A nanobody against a Planctomycetota response regulator

The surface that the nanobody covered on this Planctomycetota response regulator was mostly helical, with some loop residues alongside. It mixed acidic and basic side chains with small hydrophobic ones. All statements about binding were inferred from predicted structures, and neither structures nor outcomes were measured.

The target sequence, possibly one domain of the protein: MVAHRTDPYELLIADDDPGFRETVRSVFEPHARLVEASCGEEAIEIVRQGSIDLVLLDIHMPHLSGIETLRVVKAMRESLPCIVLSAGLTEQLQQEAHVAQAQAVLKKPVTLRQLIGSVCQALELAYGDHDVIRWLPG

The starting nanobody: QVQLQESGGGLVQAGGSLRLSCAASGSVSSSDFVGWYRQAPGKEREFVAAIIDGDDTFYADSVKGRFTISRDNAKNTVYLQMNSLKPEDTAVYYCAVFQYRRTFSAYWGQGTQVTVSS

Backbone model:
């Protein structure tokens, strides 16, 4: 039996758009601790500190792409669930993310329910936490 | 503060090799993200290779198997060995050190031109 978690999850959002990071922060603030990165290299520095439970990665970031960032993150911590976000989602991009071991790929714009639902599913699969479903609205 | 100086660029025929060097002045830790990036005319700057913790290396798909990043901590210098060069590798190559967790900054070199002729 998995013990009840007592500390908030730490979620990382890596996206170069501060408006989108603000949206993600407001969505998850009631449920989890949000850590923000504005580029892939910053996200990697944060993951190396070992406290992050899940990563949301935008594909389009300057110099180091979200797919490249995902590959580095998975090489450091293979079990860390990562969800990829893309405004321009193609079958090729979806396949690249899958091969790089993304837990899910979401097309922007995302609804509140899509975003929370994907995070909850990833946390449930990774950590066996069946209580996170309560984050979903209505 | 960190200053970076690239060298080793030049003109080379397709199939040839070049070795780029990035000499750092200032404090660079083995824990910093150190990498090579490139920018071709009319394109965005893109990732090429990185070395983390002195040992862990990562490469863009387009250069895997052809390029090797390495580091000499005693000389505070990072290298990019480029083999089997293609015209598509033509770009200005930049060295960068990312220290967001230590100094809240990233540092970039001025770049060195690599031109690969067919």
């Amino acid at each position: 039996m998995v013990a009840h978690r007592t500390d908030p999850y730490e979620l990382l959002i890596a996206d170069d758009d501060p408006g989108f990071r603000e949206t993600v922060r407001s969505v998850f603030e009631p449920h989890a601790r949000l850590v923000e990165a504005s580029c892939g290299e910053e996200a990697i520095e944060i993951v190396r500190q070992g406290s992050i439970d899940l990563v949301l990665l935008d594909i389009h970031m300057p110099h180091l792409s979200g797919i490249e960032t995902l590959r580095v993150v998975k090489a450091m911590r293979e079990s860390l669930p990562c969800i990829v976000l893309s405004a321009g989602l193609t079958e090729q991009l979806q396949q690249e993310a899958h091969v790089a071991q993304a837990q899910a790929v979401l097309k922007k714009p995302v609804t509140l329910r899509q975003l929370i639902g994907s995070v909850c599913q990833a946390l449930e699969l990774a950590y066996g936490d069946h209580d996170v479903i309560r984050w979903l609205p209505g | 503060q960190v200053q970076l100086q690239e060298s080793g660029g030049g003109l080379v025929q397709a199939g040839g090799s070049l070795r780029l060097s990035c000499a750092a002045s200032g404090s660079v830790s083995s824990s910093d993200f150190v990498g090579w990036y490139r920018q071709a005319p009319g394109k965005e700057r893109e990732f090429v290779a990185a070395i983390i913790d002195g040992d862990d290396t990562f490469y863009a798909d387009s250069v895997k198997g052809r390029f090797t990043i390495s580091r000499d901590n005693a000389k505070n210098t990072v290298y990019l060995q480029m083999n089997s060069l293609k015209p598509e590798d033509t770009a200005v190559y930049y060295c960068a050190v990312f220290q967001y967790r230590r100094t809240f900054s990233a540092y970039w070199g001025q770049g060195t031109q690599v031109t690969v002729s067919s």

Residues are numbered sequentially along each chain, without an antibody numbering scheme. The binder began by using its three CDR loops together with framework residues Tyr37, Phe47, Asp61 and Trp108. Each candidate carried one swap and was compared with the working design, the best sequence up to that point.

The first candidate was I52H, and its predicted binding was greatly diminished. The binder's Ile52, in CDR2, had rested against the target's Arg48, whose long stem offers a surface for nonpolar contact. With the more polar histidine ring there, the complex could not be modelled with confidence.

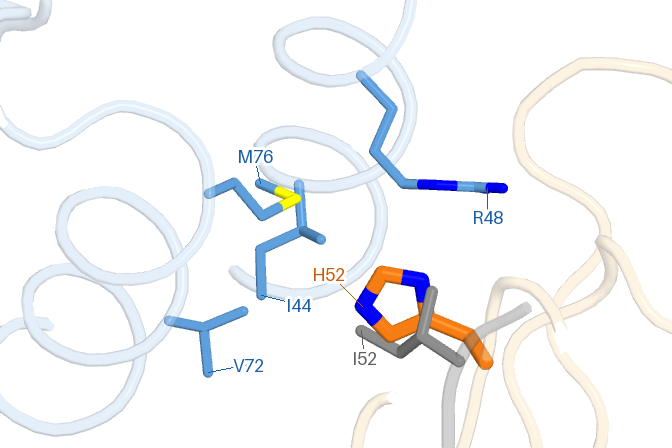
I52H laid onto the earlier pose near target Ile44, Arg48, Val72 and Met76, with the old side chain gray, the new one orange and target residues blue. The close-ups each come from a single predicted structure, whose polar contacts are dashed; a bond that most other predictions lack is treated as absent in the text.

I52V was expected to weaken the complex severely, and it gave no reliable pose. Valine keeps the branched, nonpolar character of isoleucine but is one carbon shorter. Taken with histidine, this suggested that reach and shape mattered beside the target's Arg48, and that hydrophobicity alone was insufficient.

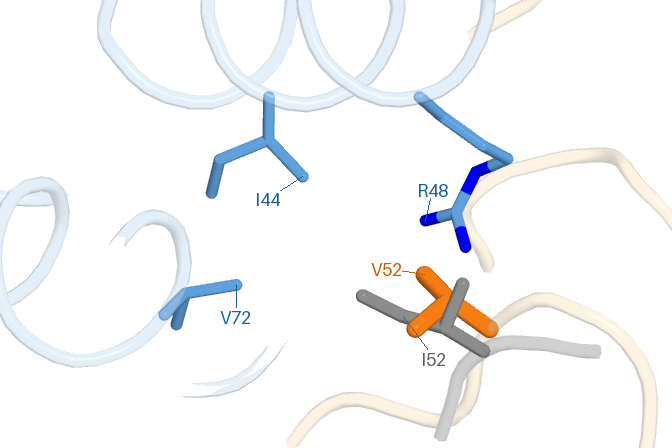
I52V with target Ile44, Arg48 and Val72.

A106S, in CDR3, was predicted to impair binding by a wide margin. Neither alanine nor serine made steady contact with the target, so the contacts did not explain the result. The added hydroxyl may have influenced the loop's shape.

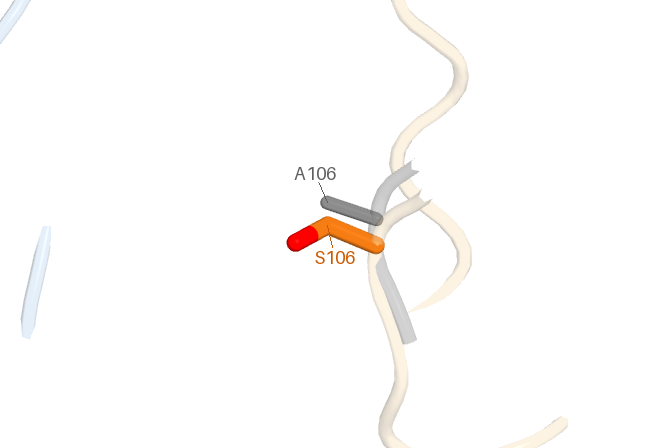
A106S, with no target residue close enough to be drawn.

When F98L was put into the binder, predicted affinity fell sharply. Phe98, in CDR3, had lain against the target's Glu41 and His63, and the leucine variant found no dependable placement. Leucine is hydrophobic too, but may have been unable to fill the space of a broad, flat ring.

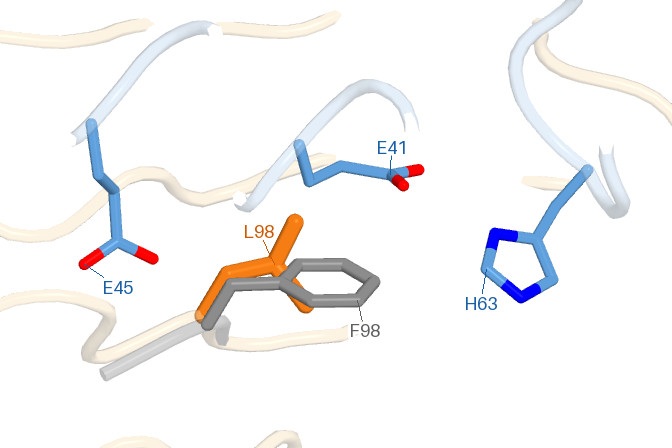
F98L laid onto the earlier pose near target Glu41, Glu45 and His63.

In this binder, F98K greatly reduced predicted binding. A lysine could in principle pair with the target's Glu41, yet the model gave no trustworthy complex. A flexible, charged chain seemed a poor substitute for the ring that had met Glu41 and His63.

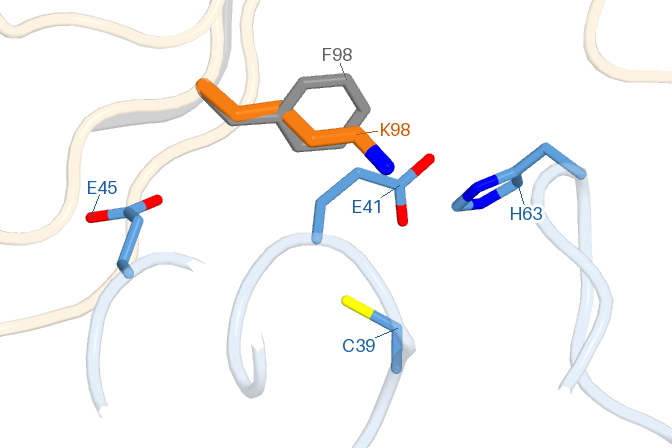
F98K laid onto the earlier pose near target Cys39, Glu41, Glu45 and His63.

With the working design as the baseline, F98Y lowered computed affinity steeply and left the pose uncertain. Tyrosine retains the ring and adds only a hydroxyl, which may have been crowded or lacked a partner. The three replacements together pointed to a need for phenylalanine's particular size and nonpolar shape.

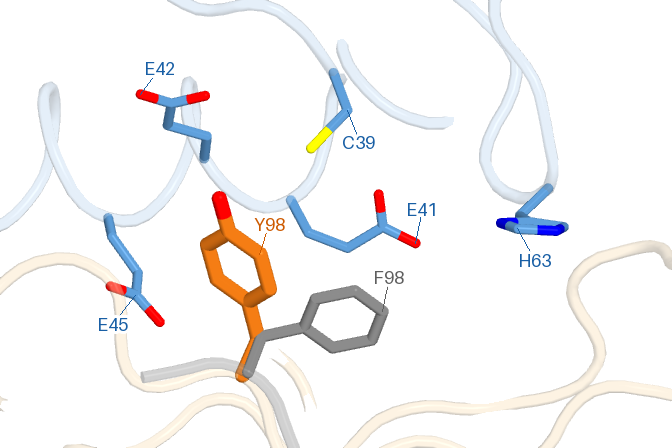
F98Y with target Cys39, Glu41, Glu42, Glu45 and His63.

For F33R, modelled binding was strongly diminished. The binder's Phe33, in CDR1, had covered the target's Glu41 and Ile44, whereas the arginine variant could not be placed reliably. Any attraction to the glutamate apparently failed to make up for losing a nonpolar face beside the isoleucine.

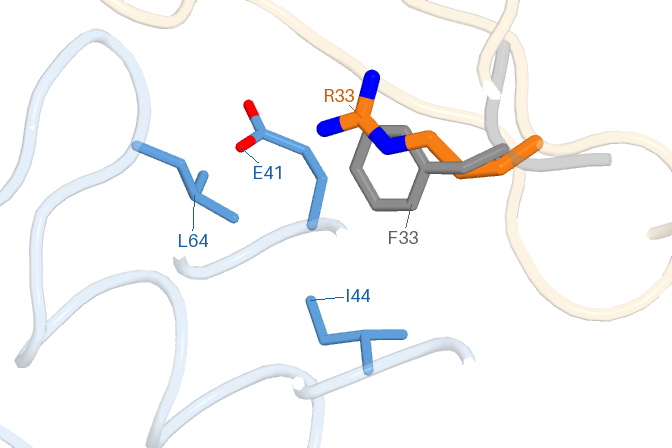
F33R laid onto the earlier pose near target Glu41, Ile44 and Leu64.

F58S was expected to leave the complex far weaker. Phe58, in CDR2, had sat over the target's Val72 and Ala75, a small hydrophobic patch. Serine is short and polar and would likely leave that patch exposed, and no convincing pose emerged. The starting sequence was still the working design.

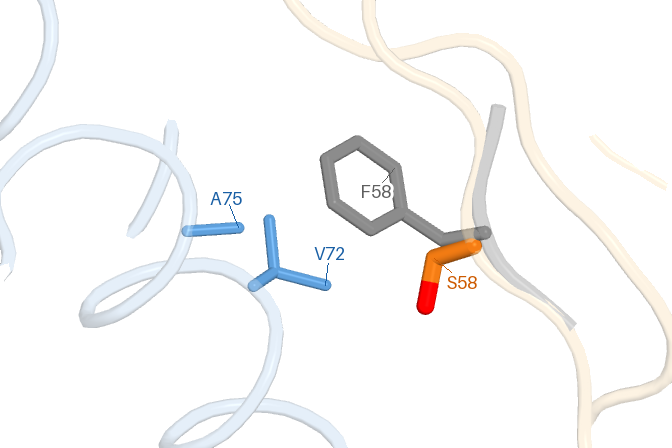
F58S laid onto the earlier pose near target Val72 and Ala75.

S31F was predicted to improve binding, and it was carried into the working design. This CDR1 position made a backbone hydrogen bond to the target's Arg48 both before and after, and the new ring added no steady contact of its own.

The differences appeared in CDR3. The binder's Phe104 came against the target's Cys39 and Glu41, while Tyr100 left Cys39 and Glu42 and reached Ile46. Phe98 lost its contact with His63. The benefit may therefore have been indirect, arising from the way the loops settled on the helix.

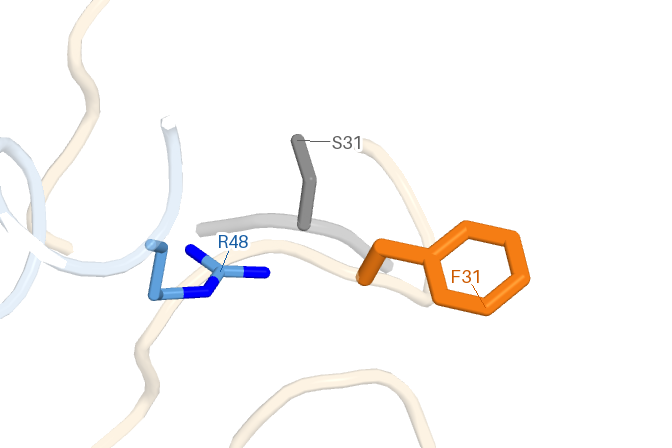
S31F with target Arg48.

When F33H was put into this new working design, predicted affinity dropped drastically and the pose became unreliable. Histidine offers a ring, but a smaller and more polar one than the phenylalanine that had met the target's Glu41 and Ile44. As with arginine, lost hydrophobic surface was a plausible cause.

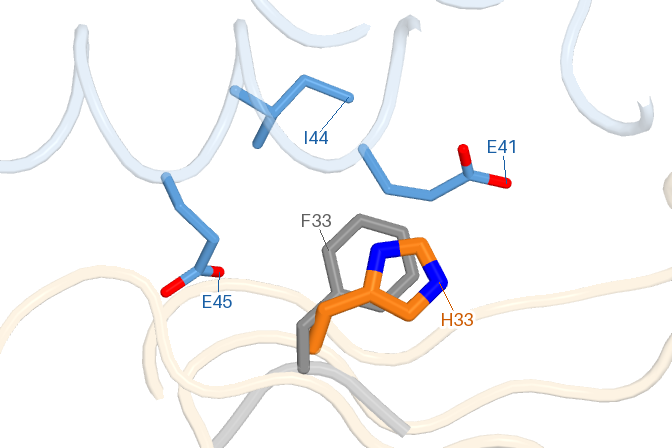
F33H laid onto the earlier pose near target Glu41, Ile44 and Glu45.

A106E did not appreciably alter predicted binding and was not retained. Where alanine had made no steady contact, glutamate just grazed the target's His63. Its tolerance argued against a simple ban on polar residues here, although the earlier serine had been tried before S31F was present.

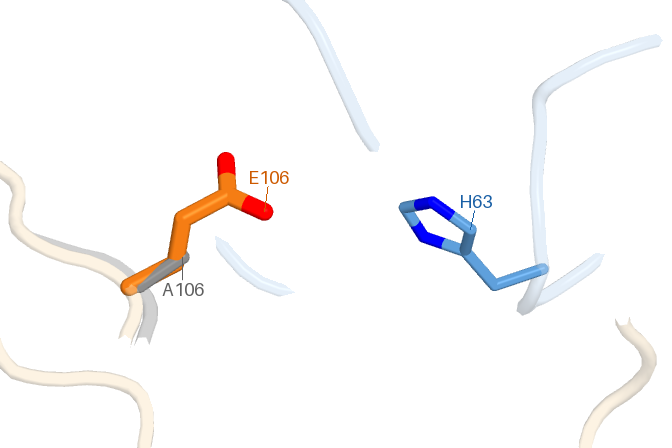
A106E with target His63.

Against the same baseline, Y100R raised computed affinity and joined S31F in the working design. Tyr100, in CDR3, had been lying along the target's Glu45, Ile46 and Gln49. Arginine kept those contacts and added hydrogen bonding to Gln49, including through the backbone, although the binder's Phe31 lost its backbone bond to Arg48.

Arginine's long stem can lie along a surface while its tip donates hydrogen bonds, which may explain the gain. Its charge may also have suited this acidic helix, but no salt bridge was seen.

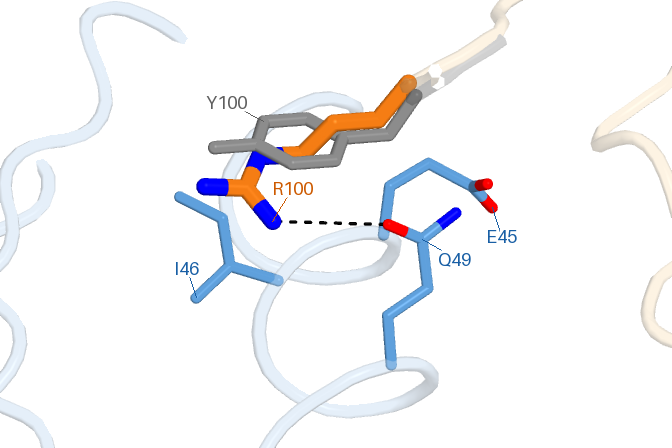
Y100R with target Glu45, Ile46 and Gln49.

With F33E, predicted binding was heavily diminished, and the model could not settle on a complex. The swap removed the ring from the target's Glu41 and Ile44 and would have put a negative charge near Glu41. Since arginine and histidine had also fared badly, the shared problem was more likely the missing nonpolar ring than the sign of the charge.

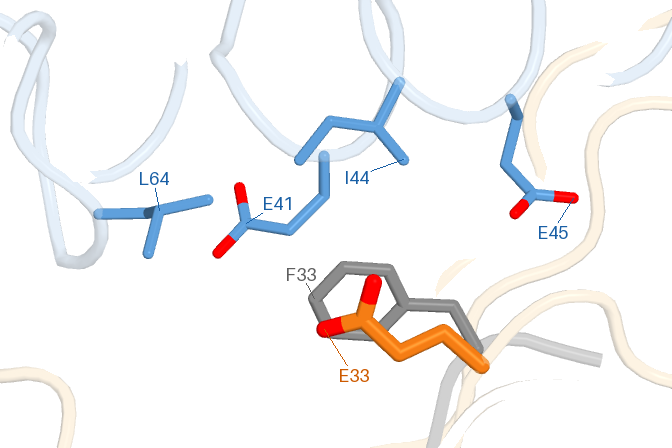
F33E laid onto the earlier pose near target Glu41, Ile44, Glu45 and Leu64.

F104Y was expected to weaken the complex substantially. Phe104, in CDR3, had contacted the target's Cys39, Glu41 and Glu42, and tyrosine kept Cys39 and Glu42 but lost Glu41. The binder's Tyr37 gained close contact with Glu41, while Arg100 lost a hydrogen bond to Gln49. The extra hydroxyl may have nudged the ring and the rest of the loop out of position.

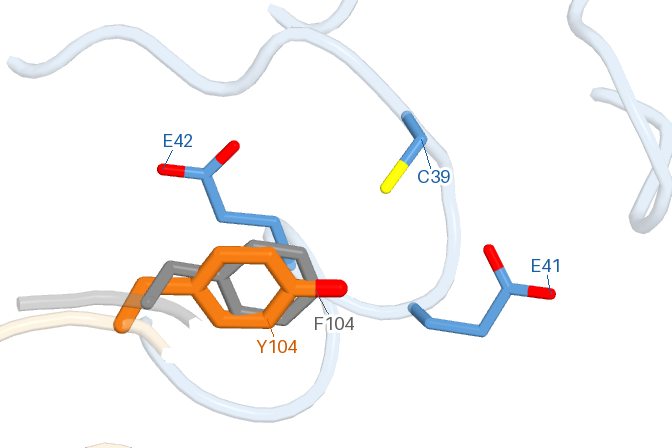
F104Y with target Cys39, Glu41 and Glu42.

F98L, now tried with S31F and Y100R present, severely impaired modelled binding. By then Phe98 contacted only the target's Glu41, yet leucine again yielded no credible pose. A residue with little direct contact could still matter greatly, perhaps by supporting its neighbors.

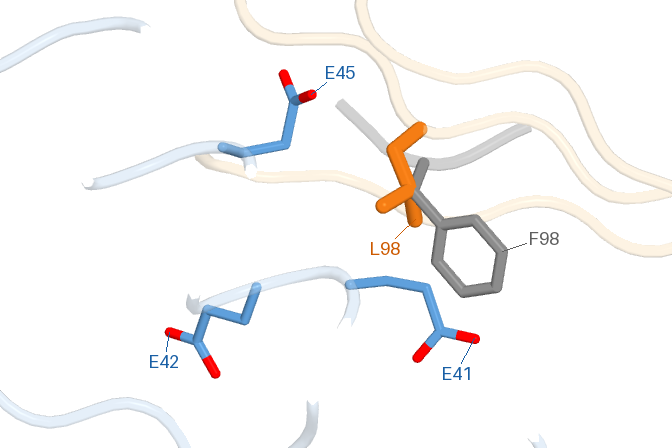
F98L laid onto the earlier pose near target Glu41, Glu42 and Glu45.

The best design overall was S31F/Y100R, predicted to bind far better than the start and modelled with a confident interface.

Its sequence: QVQLQESGGGLVQAGGSLRLSCAASGSVSSFDFVGWYRQAPGKEREFVAAIIDGDDTFYADSVKGRFTISRDNAKNTVYLQMNSLKPEDTAVYYCAVFQRRRTFSAYWGQGTQVTVSS

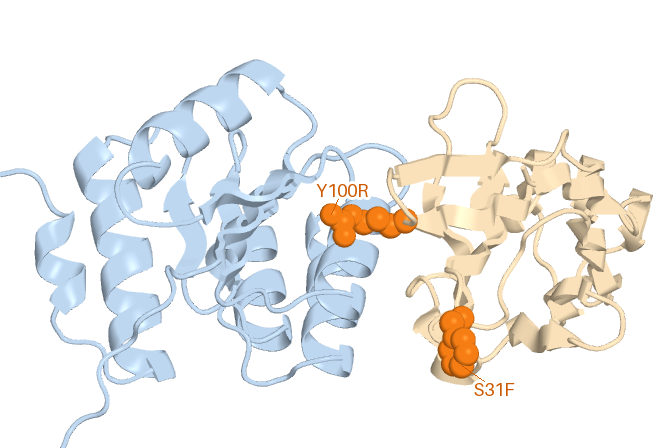
The whole final complex, with the target pale blue, the binder pale orange and the side chains that differ from the start as orange spheres.

The predictions favored phenylalanine at binder positions 33, 98 and 104, clustered around the target's Glu41, and at 58, over Val72 and Ala75. They also favored arginine at 100, along Glu45, Ile46 and Gln49. Phenylalanine was preferred to serine at 31, and isoleucine to histidine or valine at 52, although neither residue made steady contact in the final model.

The rest of the interface was never varied. The binder's Asp53 and Asp61 formed salt bridges with the target's Arg48 and Arg71, and Tyr37 hydrogen-bonded to Glu41. Tyr37 and Trp108 lay against His63, while Phe47 bonded to its backbone and touched Leu64 and Glu68.

The models argued against trading the interface phenylalanines for smaller, polar or charged side chains, even where a nearby glutamate made a positive charge look attractive. They also disfavored small changes such as an added hydroxyl at 98, 104 or 106. Around Glu41, this target appeared to prefer closely fitted nonpolar rings, with a long hydrogen-bond donor better placed farther along the helix at Gln49.